Engineer: The binder covers a patch of bacterial RadA, a DNA repair protein, where a strand is flanked by helices and lysine-bearing loops. The target sequence, possibly a single domain, is: MLSSSEDIAISPRIAFSAEVGLSGEIRPVTRIEQRISEAEKMGFEEILISKYNLKGLDKSRYKAIRINAVSKVEEVFQHLFA

The starting nanobody, numbered sequentially like the target, is: DVQLVESGGGLVQPGGSLRLSCAASGRTFSRLIMGWFRQAPGKEREFVVAIDKDGEPFDAVSLEGRFTISRDNAKNTVYLQINSLRPEDTAVYYCASLRSSTNTVSIQDREWDYWGQGTLVTVSS

How do they meet?

Analyst: The binder's CDR3 runs along the target's strand from R66 to V70 and reaches the helix bearing E75, Q78 and H79. CDR2 sits by the target's K51. All structures and outcomes here are computed predictions, with no experimental check.

Engineer: Each trial is compared with the parent, the best design so far. The first combines E56→W and T102→N. The binder's E56, in CDR2, forms a salt bridge with the target's K51, and T102, in CDR3, rests against Q78 and H79. How does binding fare?

Analyst: Predicted binding is greatly impaired, and no reliable pose emerges. Tryptophan cannot keep the salt bridge, but either mutation could be responsible.

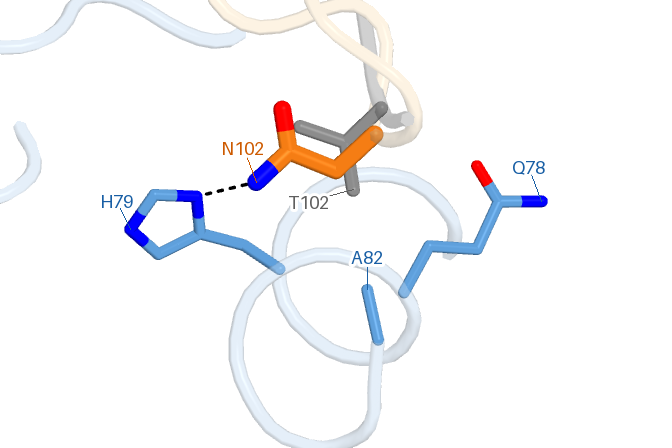
T102→N beside the target's Q78 and H79, with the old side chain gray, the new one orange and target residues blue. Here and below, any dashes link polar atoms that lie close in one sampled model; some don't hold up in repeat predictions, and the text doesn't count them.

Engineer: Does E56→Y alone, replacing that salt-bridging glutamate, compromise recognition?

Analyst: Yes, predicted recognition is weaker. The tyrosine only grazes the target's K51, and an uncharged ring is probably a poor substitute for a carboxylate opposite lysine.

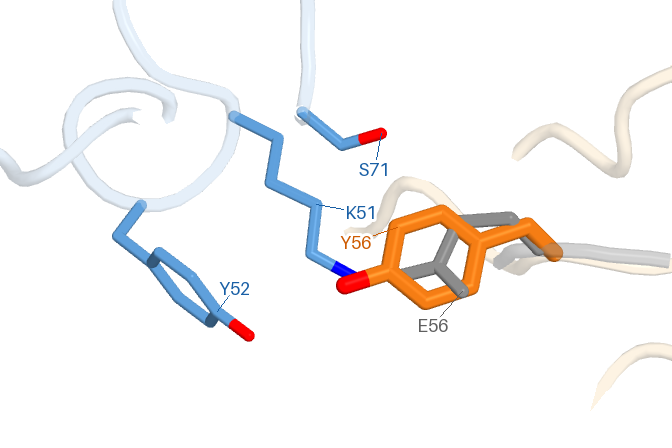
E56→Y near the target's K51, Y52 and S71.

Engineer: The binder's R110, in CDR3, just brushes the target's Y62, K63 and I65. Is R110→I a gain or a loss?

Analyst: Seemingly a large loss, with no dependable pose predicted. Such light contacts don't explain it. Arginine may support the loop's shape or offer polar reach that isoleucine lacks.

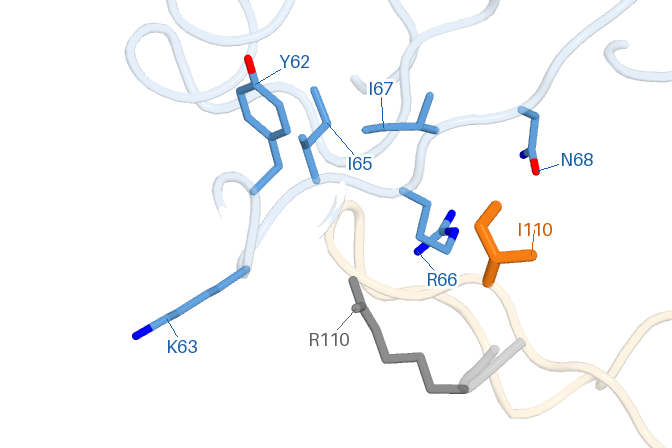
R110→I laid onto the parent's pose, near the target's Y62, K63 and I65.

Engineer: Next come F58→S and N103→D. The binder's F58, in CDR2, lies against the target's K51, A69 and V70, while N103, in CDR3, touches E75. Characterise the outcome.

Analyst: Modelled binding is severely impaired, and the placement becomes uncertain. Serine gives up a broad hydrophobic face, and aspartate brings negative charge toward E75. Either could hurt.

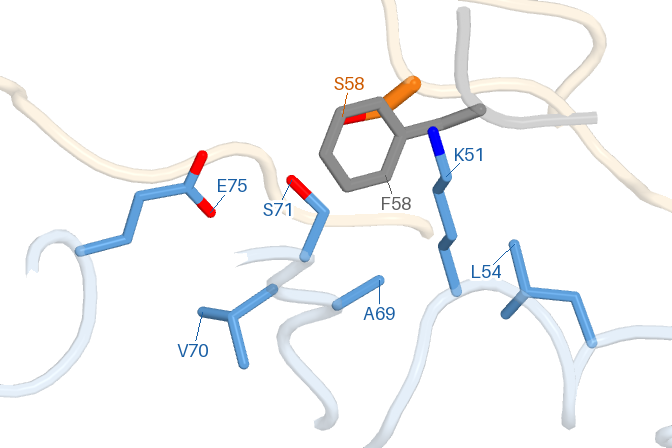
F58→S among the target's K51, L54, A69 and V70.

Engineer: Take N103→S with Q108→T. The binder's N103 touches E75. Its Q108, in CDR3, contacts the target's K59, R66 and I67 and hydrogen-bonds to the backbone of I65 and I67. Does recognition suffer?

Analyst: No, predicted recognition improves, and this becomes the parent. S103 hydrogen-bonds to the backbone of E75 and H79 and touches Q78, while T108 loses the glutamine's bonds. Elsewhere, the binder's D54 gains a salt bridge to K72, and the target's L54 trades contact with I107 for F58 and A60. The small serine may fit the helix better, though this trial cannot separate the mutations.

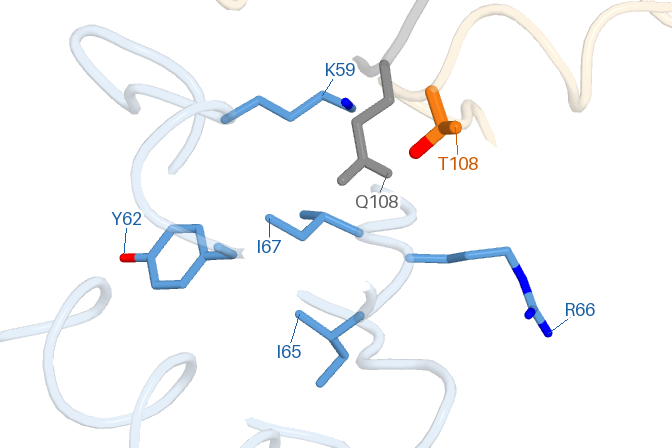
Q108→T beside the target's K59, I65, R66 and I67.

Engineer: The binder's S106, in CDR3, hydrogen-bonds to the target's N68. Is S106→P a gain or a loss?

Analyst: Seemingly a wash in the prediction, so the parent stays. Proline only skims I67 and N68, and the binder's A60 leaves L54. The hydrogen bond may be worth little, or a stiffer loop may offset its loss.

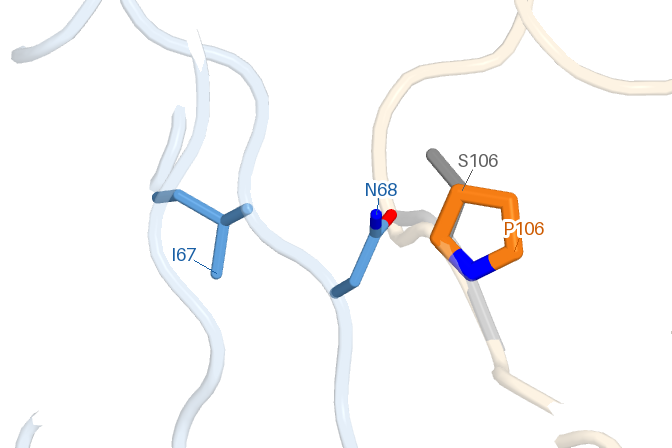
S106→P next to the target's I67 and N68.

Engineer: Now pair S106→P, again replacing the bond to N68, with T104→V. The binder's T104, in CDR3, sits against the target's N68, V70 and H79. What is the result?

Analyst: Predicted binding improves, and both mutations are carried forward. V104 touches the same residues. Since proline alone made little difference, valine probably supplies the gain, at least alongside it. It keeps threonine's shape but swaps a hydroxyl for a methyl, which should suit the nonpolar V70.

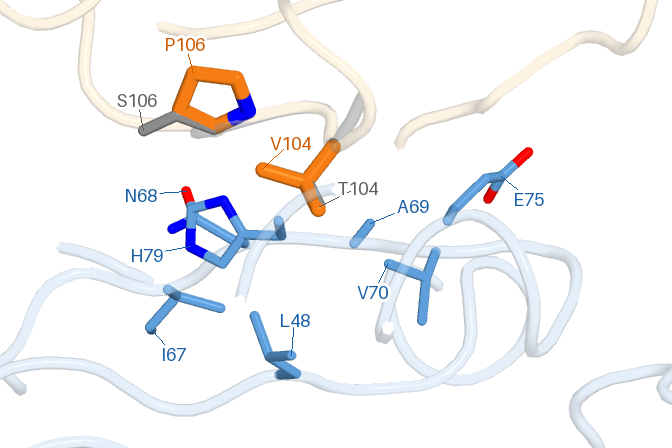
T104→V and S106→P by the target's I67, N68, V70 and H79.

Engineer: The binder's E111, in CDR3, leans on the target's R66. Does E111→F compromise recognition?

Analyst: Yes, badly, in the prediction. Phenylalanine still meets R66, though the binder's F58 loses touch with L54. Negative charge near the arginine may matter even without a defined salt bridge.

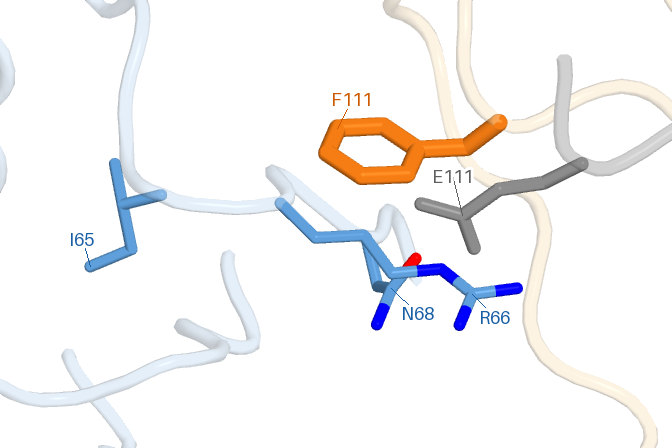
E111→F near the target's R66 and N68.

Engineer: What about F58→L with V104→I? The binder's F58 now covers the target's K51, L54, A69, V70 and S71, and V104 meets N68, V70 and H79. Gain or loss?

Analyst: Seemingly a heavy loss, as the predicted complex has no trustworthy arrangement. Both positions stay hydrophobic, so shape probably counts. Leucine lacks the flat ring and isoleucine may crowd its site, but their effects can't be told apart.

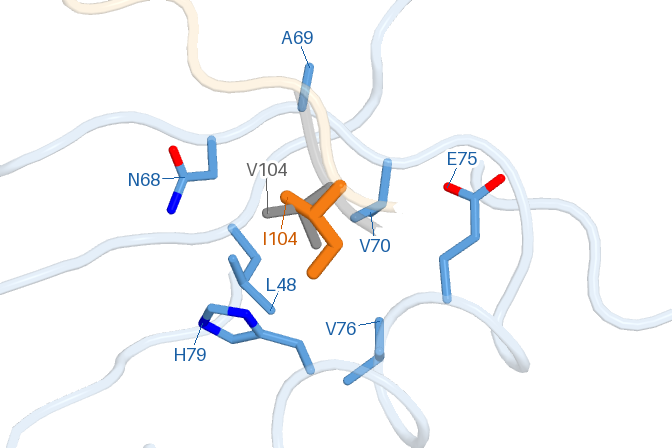
V104→I among the target's N68, V70 and H79.

Engineer: The binder's D52, in CDR2, lies close to the like-charged E75 of the target. Characterise the outcome of D52→E.

Analyst: Computed binding is impaired. Glutamate leaves the like charges close together, and its extra length may fit less well.

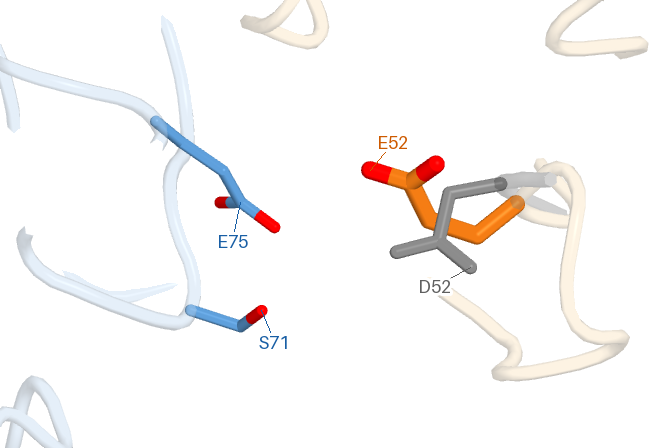
D52→E near the target's S71 and E75.

Engineer: The binder's V105, in CDR3, makes a backbone-to-backbone hydrogen bond with the target's A69. Does V105→I harm recognition?

Analyst: Yes, predicted recognition declines. The bond survives, and the binder's S62 gains contact with K55, so the contacts don't account for the drop. The added bulk may be awkward here.

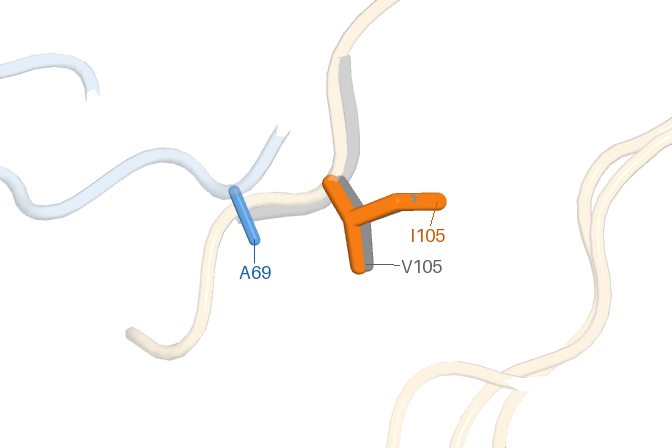
V105→I beside the target's A69.

Engineer: D52→N takes the charge off the binder's aspartate near E75. Is that a gain or a loss?

Analyst: Seemingly a large loss, with no convincing pose predicted. Simple repulsion would suggest the opposite. Since glutamate also does worse, aspartate's length and charge together may help organise CDR2.

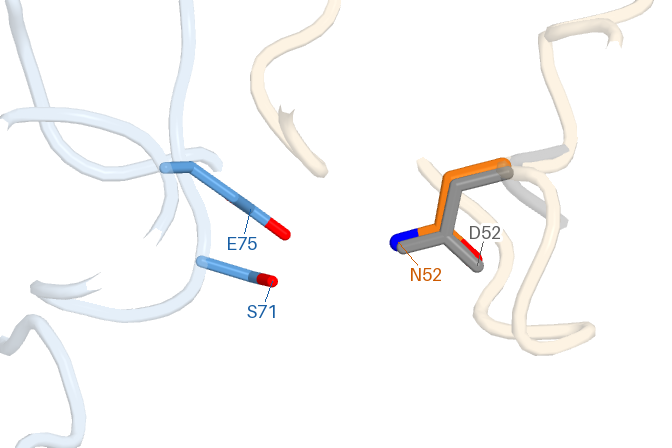
D52→N laid onto the parent's pose, near the target's S71 and E75.

Engineer: Consider S103→N with P106→L. The binder's S103 bonds to the backbone of the target's E75 and H79, and P106 lightly meets I67 and N68. How does binding respond?

Analyst: It is predicted to be much worse. N103 touches E75 without those hydrogen bonds, and L106 settles against N68. New contacts from the binder's T102 to Q78 and I107 to L54 don't compensate. That fits a preference for serine at 103, although the leucine may share the blame.

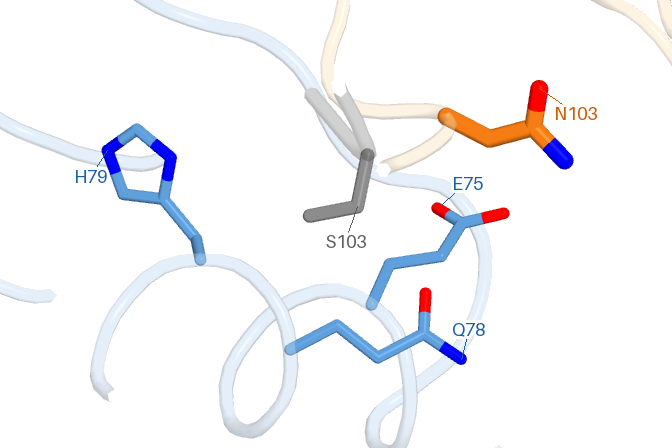
S103→N by the target's E75, Q78 and H79.

Engineer: The binder's D59, in CDR2, has only glancing contact with the target's L54 and K55, and V105 pairs with the backbone of A69. Do D59→K and V105→M together compromise recognition?

Analyst: Yes, severely, and the prediction no longer settles on a pose. Lysine brings positive charge toward K55, while methionine is longer than valine and less inclined to form a strand. Either is a plausible cause.

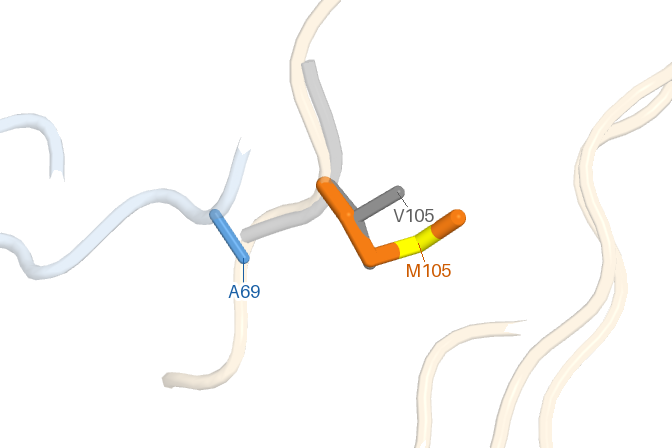
V105→M beside the target's A69.

Engineer: And V105→I with P106→A, where the binder's valine bonds to A69 and its proline skims I67 and N68? Gain or loss?

Analyst: Seemingly a loss in modelled binding, with contacts at both positions essentially unchanged. V105→I is also worse alone, so alanine offers no evident rescue.

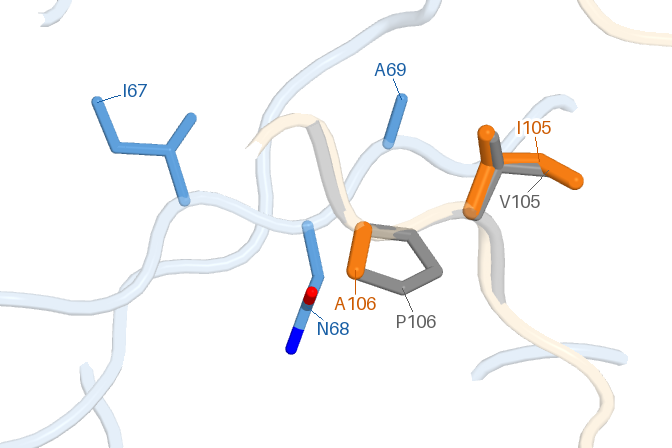
V105→I and P106→A along the target's I67, N68 and A69.

Engineer: Characterise F58→Q, which replaces the binder's ring over the target's K51, L54, A69, V70 and S71.

Analyst: Predicted binding is greatly impaired, with no credible placement. This mutation isolates position 58, and suggests that a flexible polar side chain cannot cover that largely nonpolar patch as the ring does.

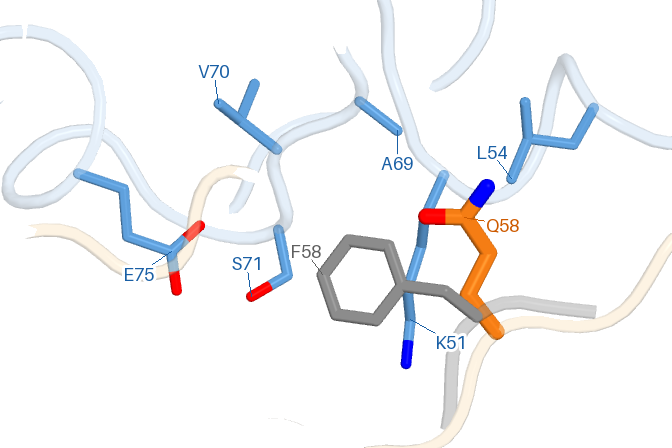
F58→Q laid onto the parent's pose, among the target's K51, L54, A69, V70 and S71.

Engineer: Does E111→S, shortening the binder's side chain against the target's R66, compromise recognition?

Analyst: Yes, predicted recognition falls sharply. Serine hardly reaches R66. The binder's I107 gains L54, but its D54 loses the salt bridge to K72. With both a large and a small neutral residue faring poorly, glutamate's charge is the likely common factor.

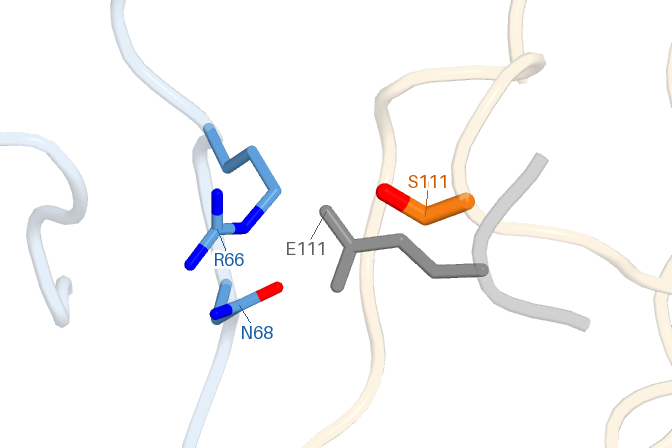
E111→S near the target's R66 and N68.

Engineer: The binder's T108 has no lasting contact with the target in this parent. Is T108→Q, a return to the starting residue, a gain or a loss?

Analyst: Seemingly a gain in predicted binding, and it becomes the parent. Glutamine hydrogen-bonds to the backbone of Y62, I65 and I67 and lies against R66 and I67. The binder's I107 regains L54 and L57, and A60 regains L54. The longer amide apparently reaches backbone that threonine cannot, so the earlier paired gain probably came from N103→S despite Q108→T.

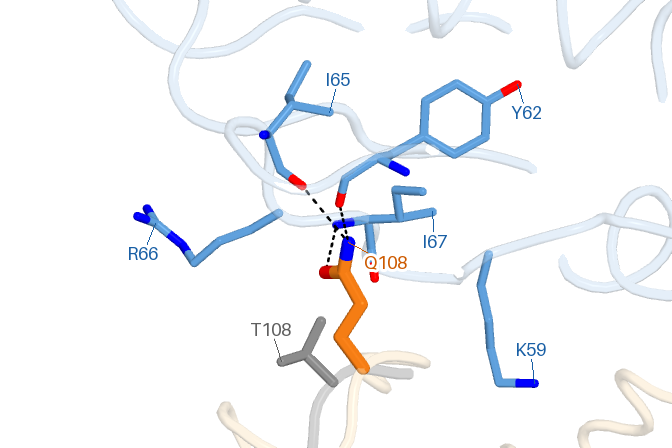
T108→Q beside the target's Y62, I65, R66 and I67.

Engineer: Take D59→Q with R110→W. The binder's D59 grazes the target's K51, L54 and K55, and R110 now hydrogen-bonds to the backbone of K63. What is the outcome?

Analyst: Predicted binding is impaired, so the parent stays. Q59 remains marginal, W110 rests on R66 without the K63 bond, and the binder's A60 loses L54. The missing bond or the loss of an acid near the lysines could be responsible.

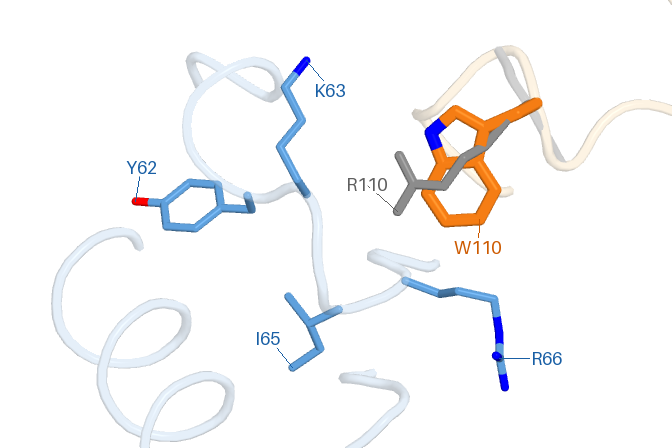
R110→W near the target's Y62, K63, I65 and R66.

Engineer: Which design is best overall?

Analyst: The one carrying N103→S, T104→V and S106→P, with Q108 restored. It is predicted to bind far better than the start, with a confidently modelled interface. Its sequence is: DVQLVESGGGLVQPGGSLRLSCAASGRTFSRLIMGWFRQAPGKEREFVVAIDKDGEPFDAVSLEGRFTISRDNAKNTVYLQINSLRPEDTAVYYCASLRSSTSVVPIQDREWDYWGQGTLVTVSS

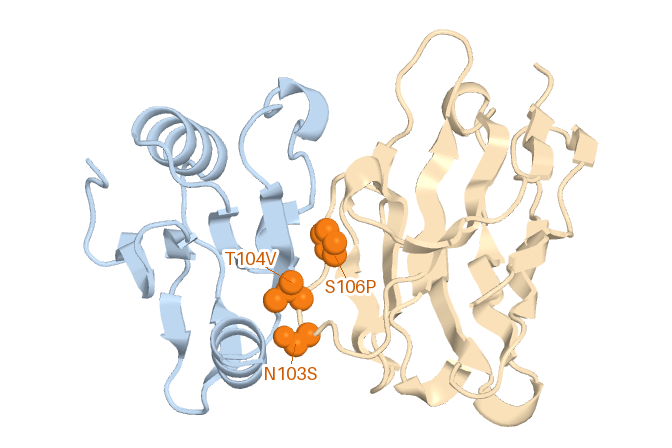
The whole final complex, with the target pale blue, the binder pale orange and side chains that differ from the start as orange spheres.

Engineer: So what does this target want from a binder?

Analyst: The predictions favor a CDR3 that bonds extensively to the target's backbone. The binder's V105 and I107 pair with A69 and I67, with I107 also covering L54 and L57. The long polar Q108 and R110 reach the backbone from Y62 to I67. Toward the helix, they favor a small hydrogen-bonding serine at 103 and a compact nonpolar valine at 104. Position 106 accepts serine or proline.

They also favor the aromatic F58 over the target's A69 and V70, glutamate at 56 opposite K51, and glutamate at 111 beside R66. The changes to avoid are neutralising those acids, making 58 polar, shortening 108, enlarging 105 or putting a hydrophobic residue at 110. Even the binder's D52, for all its closeness to the target's E75, is predicted to do better than either glutamate or asparagine.